Researcher: The target is a phosphoesterase from Eubacteriales.

Target sequence: MRLLVLSDSHGKSERLEEIIRKETDALHIFFLGDLVRDIENLVFLFPDRTFHIVAGNCDYFAAEKSIDTVKLAGKKILFTHGHNFRVKYGSAEYLESFARQNGCDIALYGHTHIPDIDIRGGIFLVNPGSVGHSRSGPETYAVIDITGDKIIPKTIKI

Starting minibinder: MSEKERKLLEELRERIEEYEEQLEKAMRRLRRRRADADDDEEEEEEIESMANNVRLMERYLKRQRRRLAFLERKFQQ

Structure prediction before any mutation:
Amino acid sequence: MRLLVLSDSHGKSERLEEIIRKETDALHIFFLGDLVRDIENLVFLFPDRTFHIVAGNCDYFAAEKSIDTVKLAGKKILFTHGHNFRVKYGSAEYLESFARQNGCDIALYGHTHIPDIDIRGGIFLVNPGSVGHSRSGPETYAVIDITGDKIIPKTIKI
Amino acid sequence: MSEKERKLLEELRERIEEYEEQLEKAMRRLRRRRADADDDEEEEEEIESMANNVRLMERYLKRQRRRLAFLERKFQQ
């Protein structure tokens, strides 16, 4: 099973479309906010994909939750924009604690516009970086392959 | 109404019609999955995710129909 993880598009809806079209094997698409408006029409364009969407800090009055979980391929996945977990202060400690408390195998977050992949106490912490405007080099997204017990995340440069 | 404005309205109407067709397909797909569902937690979560996508599509279409109505009134000549 392949997951596609996208965040912080900040108006670059065309880039989201191009990535989703390119990643033909990703049936589950996570969008971590900023801005939900950028992905809404793409739900229509890709009817065979399932979109898992949370609101970011710039998504005022969004109907989407700020934090959510889903179980896929036997793995519990927490996904959030991350602004409620102080991720901008260079550490995902609060996010890790919340993910552990909720029995999660994977925690997805954005907000920093900096891609990162870390493993802490058996929990994969994956930040796809920013599709719209990176703070640490090229714009990025992430893919996560789940095969049996193995979780294999990768950062992809746009 | 200018040629540019008329073309904009026609493009928006066509897009809304296409989106309505996709929503109907998504709703049929969701109904099929609910009818075939076993008492499996992971399958139930996936069905709820599909339902969330349908709800998002419904909200988006409502906004697009309101946008179309506004532009039709604005360009009414």

Modeller: Every structure and every effect of a sequence change here is computed, and none is measured.

Researcher: True or false: E45R with S49N would cost the binder some of its binding.

Modeller: True, predicted binding falls steeply. On the binder's second helix, R45 keeps the hydrogen bond to the backbone of target K71, and N49 settles against target T50. But binder E42 loses its contacts with target K71, L72 and A73. A positive arginine beside a lysine may be unfavorable, though the two changes can't be separated. The starting design remains the reference.

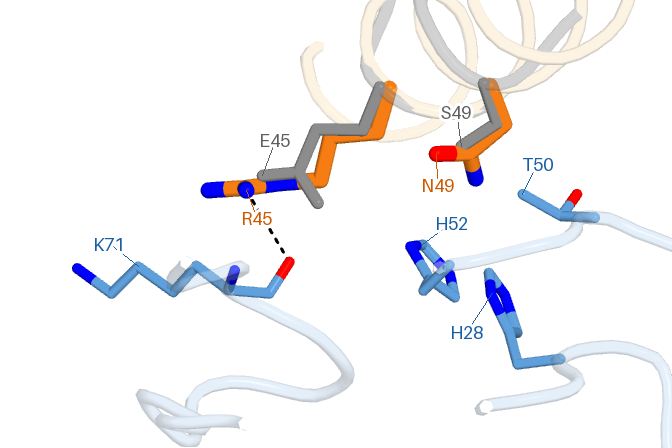
S49N and E45R near target H28, T50, H52 and K71, with the old binder laid onto the new pose, old side chains gray, new ones orange and target residues blue. The close-ups each come from a single predicted structure, whose polar contacts are dashed; some don't hold up in repeat predictions, and the text doesn't count them.

Researcher: Verdict on Y60M with Q64N?

Modeller: Beneficial, as predicted, and this becomes the reference. Both sit late in the second helix. Flexible M60 keeps the tyrosine's contacts with target E40 and F44 and adds the nonpolar V43. N64 hydrogen-bonds to target E40, where glutamine had no lasting contact. Binder Y19 also reaches target E40 and N41, although binder E42 loses contacts. Either change could be responsible.

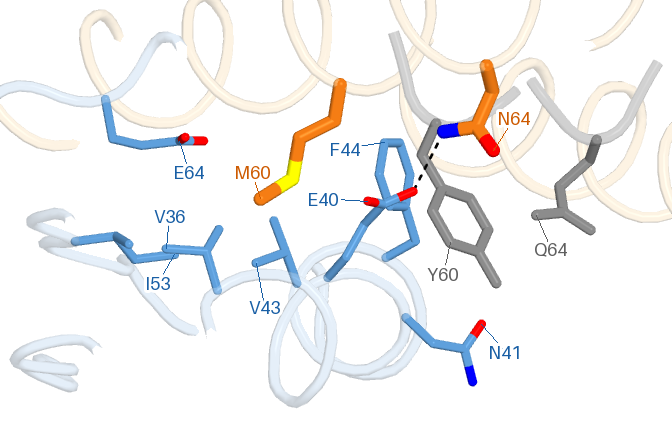
Y60M and Q64N with target V36, E40, N41, V43, F44, I53 and E64.

Researcher: Would you expect E46D with N64T to loosen the binder's hold?

Modeller: Yes, the modelled hold loosens greatly. Binder E46, in the second helix, hydrogen-bonds to target H28. Aspartate has the same charge but is a carbon shorter, and apparently can't reach. T64 only grazes target E40, so that hydrogen bond goes too.

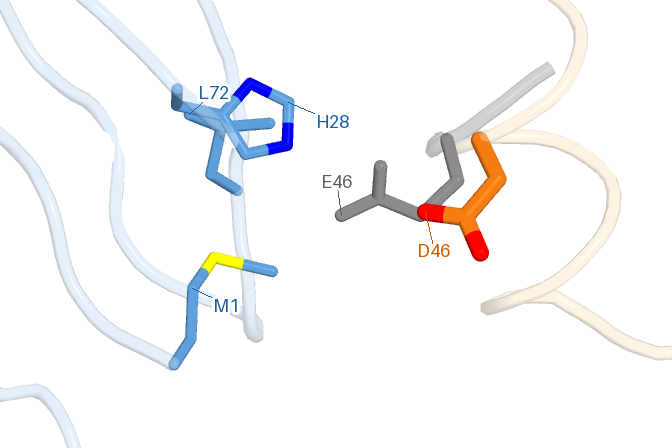
E46D with target M1, H28 and L72.

Researcher: With Y19H and E46Q, is binding tightened or loosened?

Modeller: Much loosened, by the look of the prediction. On the binder's first helix, H19 still bonds to target N41 and touches F44, but lacks tyrosine's contact with E40. Q46 loses target H28 despite matching glutamate's length, which suggests charge may matter as well as reach.

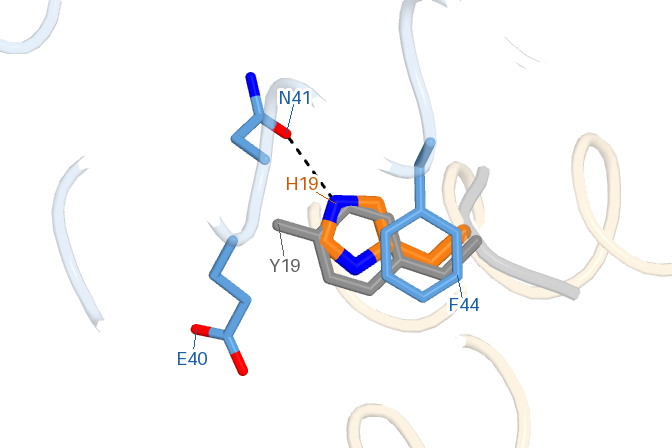
Y19H with target E40, N41 and F44.

Researcher: True or false: M50Q with N53S would cost some binding.

Modeller: False; it gains predicted binding and becomes the reference. Midway along the second helix, the smaller S53 keeps asparagine's contact with target T50 and its bond to the F51 backbone, but drops the bond to R49. Binder residue 50 only brushes target T50 before and after. Elsewhere, binder K25 meets target P47 and binder E42 meets target A73, so the gain may come from how the helices settle.

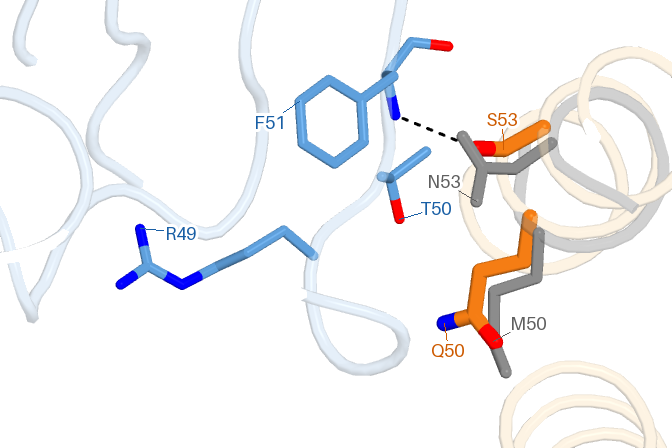
N53S and M50Q with target R49, T50 and F51.

Researcher: Verdict on A26H with E45D?

Modeller: Detrimental, in the prediction. In the first helix, H26 bonds to the backbone of target P47, which alanine only skimmed, but binder K25 loses that proline. D45 still touches target K71, yet gives up glutamate's bonds to the backbone of target A73 and G74. The shorter acid probably falls short of that loop.

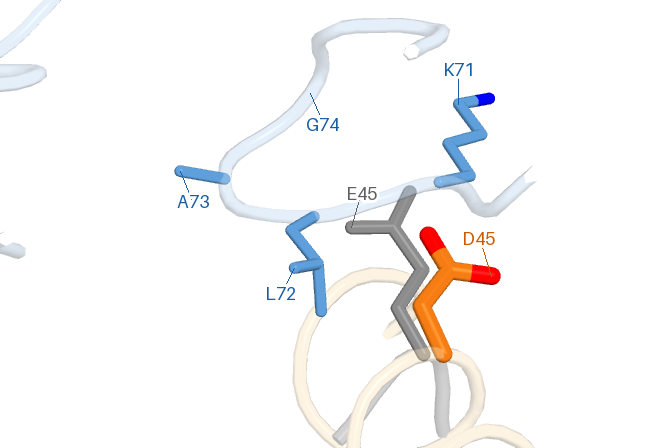
E45D with target K71, L72, A73 and G74.

Researcher: Would you expect Q22G with R28A to loosen the hold?

Modeller: No, it tightens the predicted hold, and this is the new reference. Both are in the first helix. Q22 lay against target F44, while glycine hardly touches it, and binder residue 28 has no lasting contact in either form. Binder M57 replaces L56 against target V43. Removing bulk might let the helices sit better, but the contacts don't explain the gain.

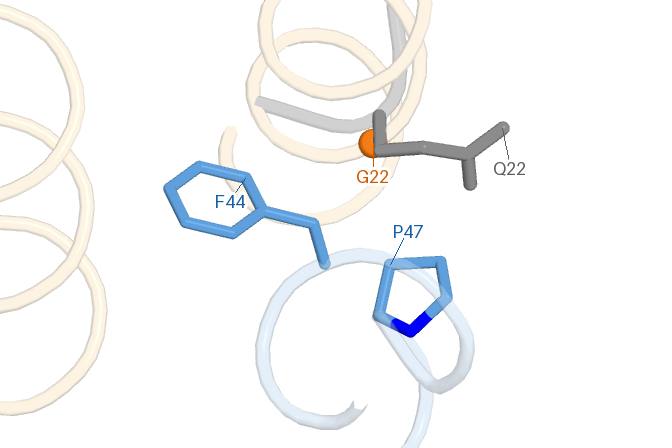
Q22G with target F44 and P47.

Researcher: With R29Q and S49F, is binding tightened or loosened?

Modeller: Sharply loosened, going by the prediction. Binder R29, on the first helix, hydrogen-bonds to target T50 and the backbone of D48 and R49, whereas glutamine merely rests on D48. F49 presses against target H28, T50, H52, V70 and L72, which serine scarcely reached. Binder K25 and A26 both leave target P47, so the ring may be wedging the binder away.

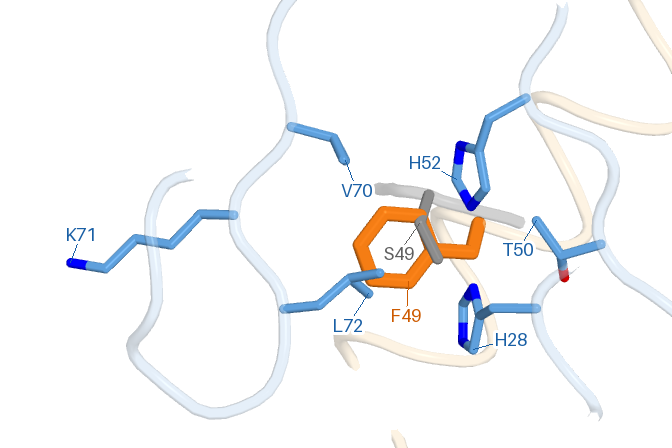
S49F with target H28, T50, H52, V70, K71 and L72.

Researcher: True or false: A26W with R29Y would cost some binding.

Modeller: True, the predicted loss is large. The variant has no reliable placement on the target, so its contacts can't be read. In the reference, binder A26 fits against target P47 and binder R29 bonds to the adjoining loop. Two large rings could crowd that spot, but this is a guess.

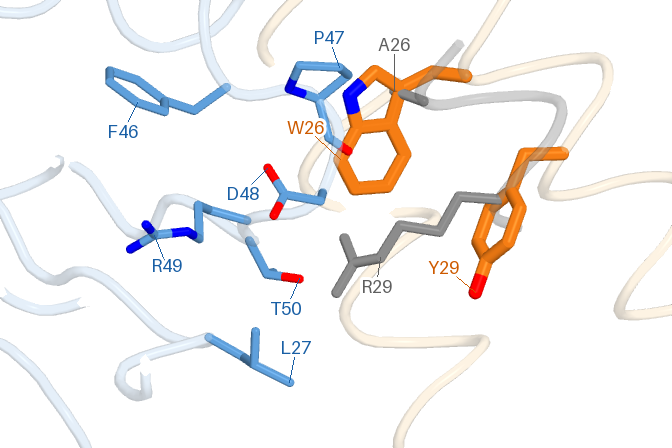
R29Y and A26W with target L27, F46, P47, D48, R49 and T50.

Researcher: Verdict on Y19M with G22S?

Modeller: Predicted to be detrimental. Binder Y19 covers target F44 and hydrogen-bonds to E40 and N41, while methionine keeps only F44. S22 gains a bond to the backbone of target F44, and binder R15 takes up target E40 and N41. Those additions seemingly don't replace tyrosine's combination of ring and hydroxyl.

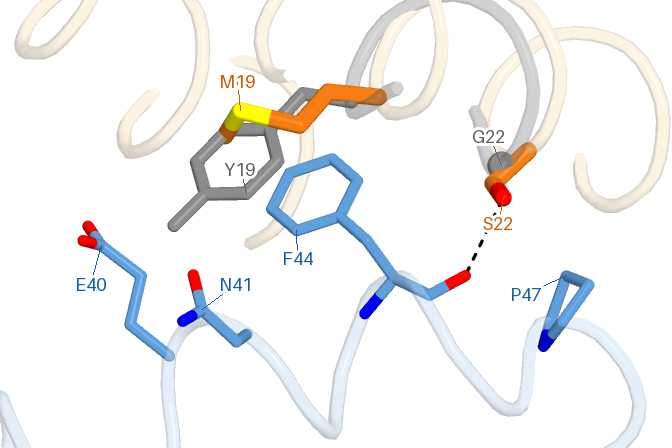
Y19M and G22S with target E40, N41, F44 and P47.

Researcher: Would you expect R29Y with E46K to loosen the hold?

Modeller: Yes, the computed hold loosens a great deal. Y29 lies against target P47 and D48 without arginine's hydrogen bonds. K46 reverses the charge and loses target H28, and neighboring binder E45 loses its packing against target K71. This fits a need for glutamate at 46, though the tyrosine may contribute.

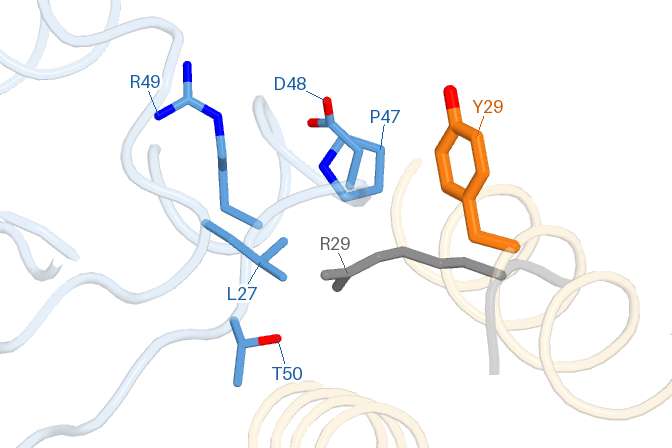
R29Y with target L27, P47, D48, R49 and T50.

Researcher: With E46L and N64D, is binding tightened or loosened?

Modeller: Greatly loosened, the prediction suggests. L46 can't make a side-chain hydrogen bond to target H28, and only skims it, M1 and L72. D64 loses the bond to target E40, plausibly because two acids repel. Binder Y19 comes away from target E40 as well.

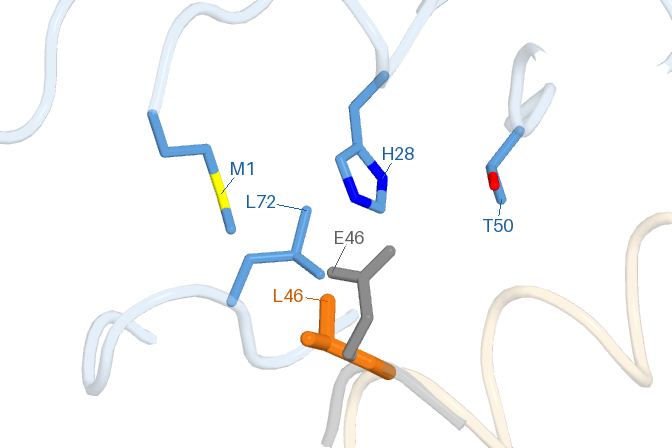
E46L with target M1, H28, T50 and L72.

Researcher: True or false: R29S with E42L would cost some binding.

Modeller: False; predicted binding is about the same, and the reference stays. S29 gives up all of arginine's contacts with target D48, R49 and T50. L42, in the second helix, touches target A73 just as glutamate did. Unless the leucine compensates, R29 matters less than its hydrogen bonds imply, and the earlier losses may owe more to the accompanying changes or to what replaced it.

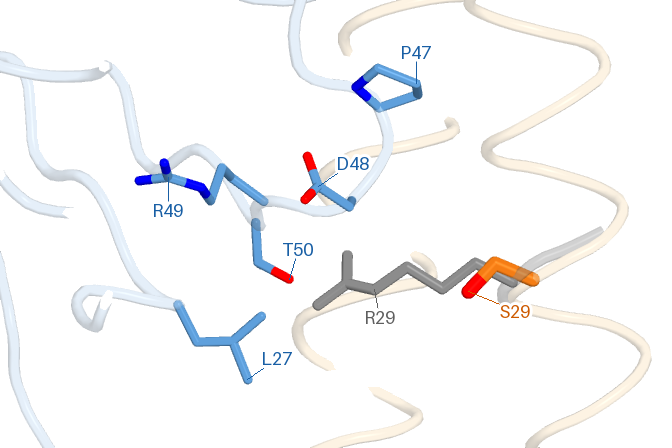
R29S with target L27, P47, D48, R49 and T50.

Researcher: Verdict on Y19L with L61F?

Modeller: Detrimental, as modelled. L19 keeps target F44 but loses E40 and N41, which binder R15 again picks up. F61, in the second helix, meets target F44 more fully than leucine did, and binder L23 joins in. Extra nonpolar contact there apparently doesn't make up for tyrosine's hydrogen bonds.

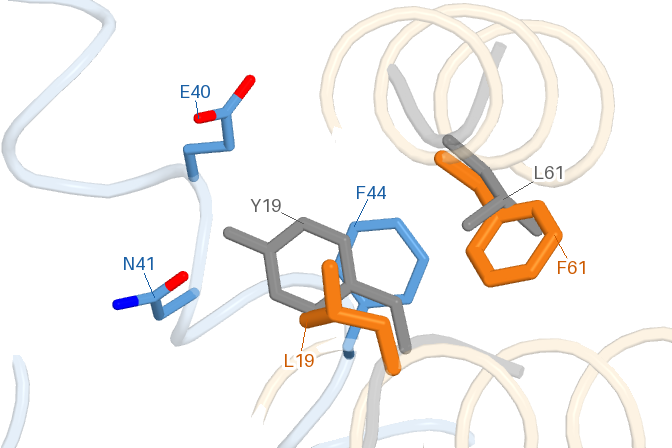
Y19L and L61F with target E40, N41 and F44.

Researcher: Would you expect E42F with L56A to loosen the hold?

Modeller: No, the predicted hold is essentially unchanged, so neither is kept. F42 extends glutamate's contact from target A73 to G74, while A56, further along the same helix, loses leucine's contact with target I53. Both positions may be tolerant, or a gain and a loss may cancel.

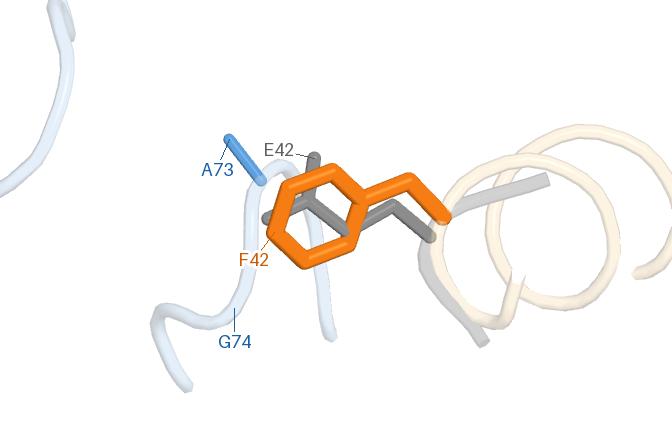
E42F with target A73 and G74.

Researcher: With E46M and M57E, is binding tightened or loosened?

Modeller: Heavily loosened, it appears, and the prediction finds no dependable binding arrangement. I can only reason from the reference. Methionine at 46 would be a poor partner for the hydrogen bond to target H28, and glutamate at 57 would put a charge where methionine covers the nonpolar target V43 and F44.

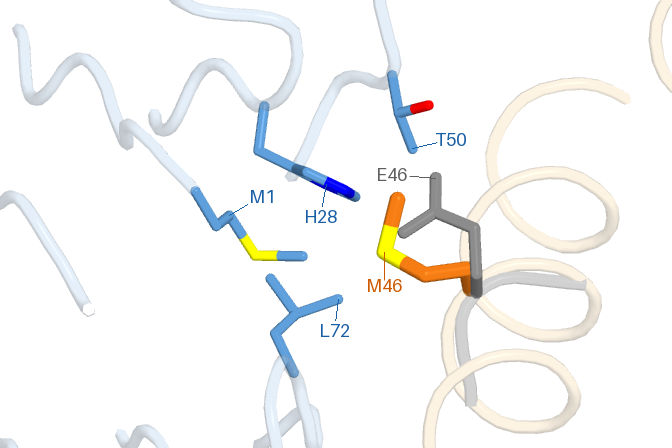
E46M with target M1, H28, T50 and L72, the variant laid onto the earlier design's pose.

Researcher: True or false: R29E with M57Q would cost some binding.

Modeller: True, predicted binding drops. E29 loses arginine's contacts, but so did serine without evident harm, so any cost here may come from placing an acid near target D48. Q57 still lies against target V43 and F44, though a polar amide probably suits them less than methionine does.

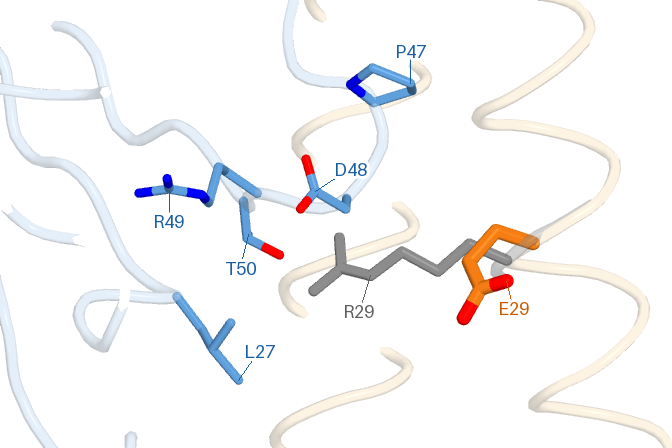
R29E with target L27, P47, D48, R49 and T50.

Researcher: Verdict on S53N with M60Y?

Modeller: Neutral, by prediction, and the reference stands. Both restore starting residues. N53 matches serine's contacts with target T50 and F51. Y60 trades target V43 for a hydrogen bond to target E64, while binder L56 takes over V43. The earlier gains may therefore owe something to Q64N and M50Q, though neither appears alone.

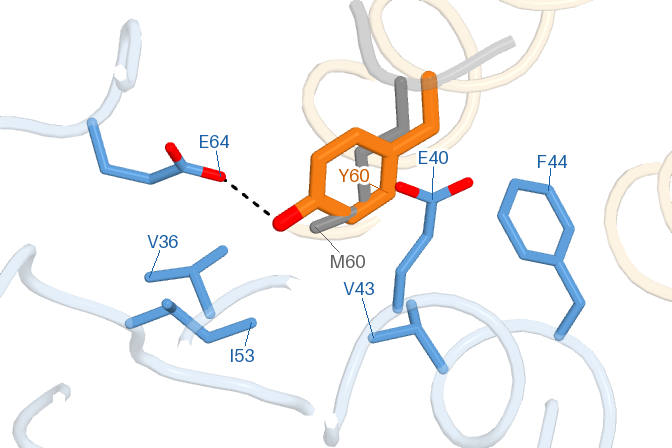
M60Y with target V36, E40, V43, F44, I53 and E64.

Researcher: Which design comes out best overall?

Modeller: The reference from the seventh step, carrying Q22G, R28A, M50Q, N53S, Y60M and Q64N. Its interface is confidently modelled, and it is predicted to bind far better than the start.

Final sequence: MSEKERKLLEELRERIEEYEEGLEKAMARLRRRRADADDDEEEEEEIESQANSVRLMERMLKRNRRRLAFLERKFQQ

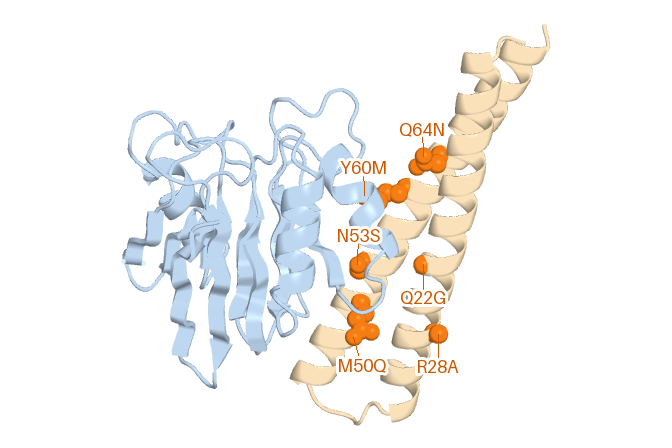
The whole final complex, with the target pale blue, the binder pale orange and side chains that differ from the start as orange spheres.

Researcher: What does this target want from a binder?

Modeller: Since the changes come in pairs, each preference is an inference. Most consistently, the predictions favor glutamate at binder 46, bonding to target H28, and tyrosine at binder 19, covering target F44 while bonding to E40 and N41. Every variant replacing either fares worse.

They also favor glutamate at binder 45 for target K71 and the A73–G74 backbone, and nonpolar methionine at binder 57 over target V43 and F44. Target E40 seems suited by hydrogen-bond donors, namely binder N64 and the salt-bridging R63. Binder 53 can be serine or asparagine, bonding to the target F51 backbone, and binder 60 methionine or tyrosine. Binder 42 and 56 look more tolerant, and binder 29 accepts serine as well as arginine.

The predictions favor keeping binder 22, 26 and 49 small, and avoiding shorter or positive side chains at 45 and 46, polar ones at 57, and acids facing target E40 or D48. Added contacts alone are a poor guide, since several variants gain them and still lose predicted binding.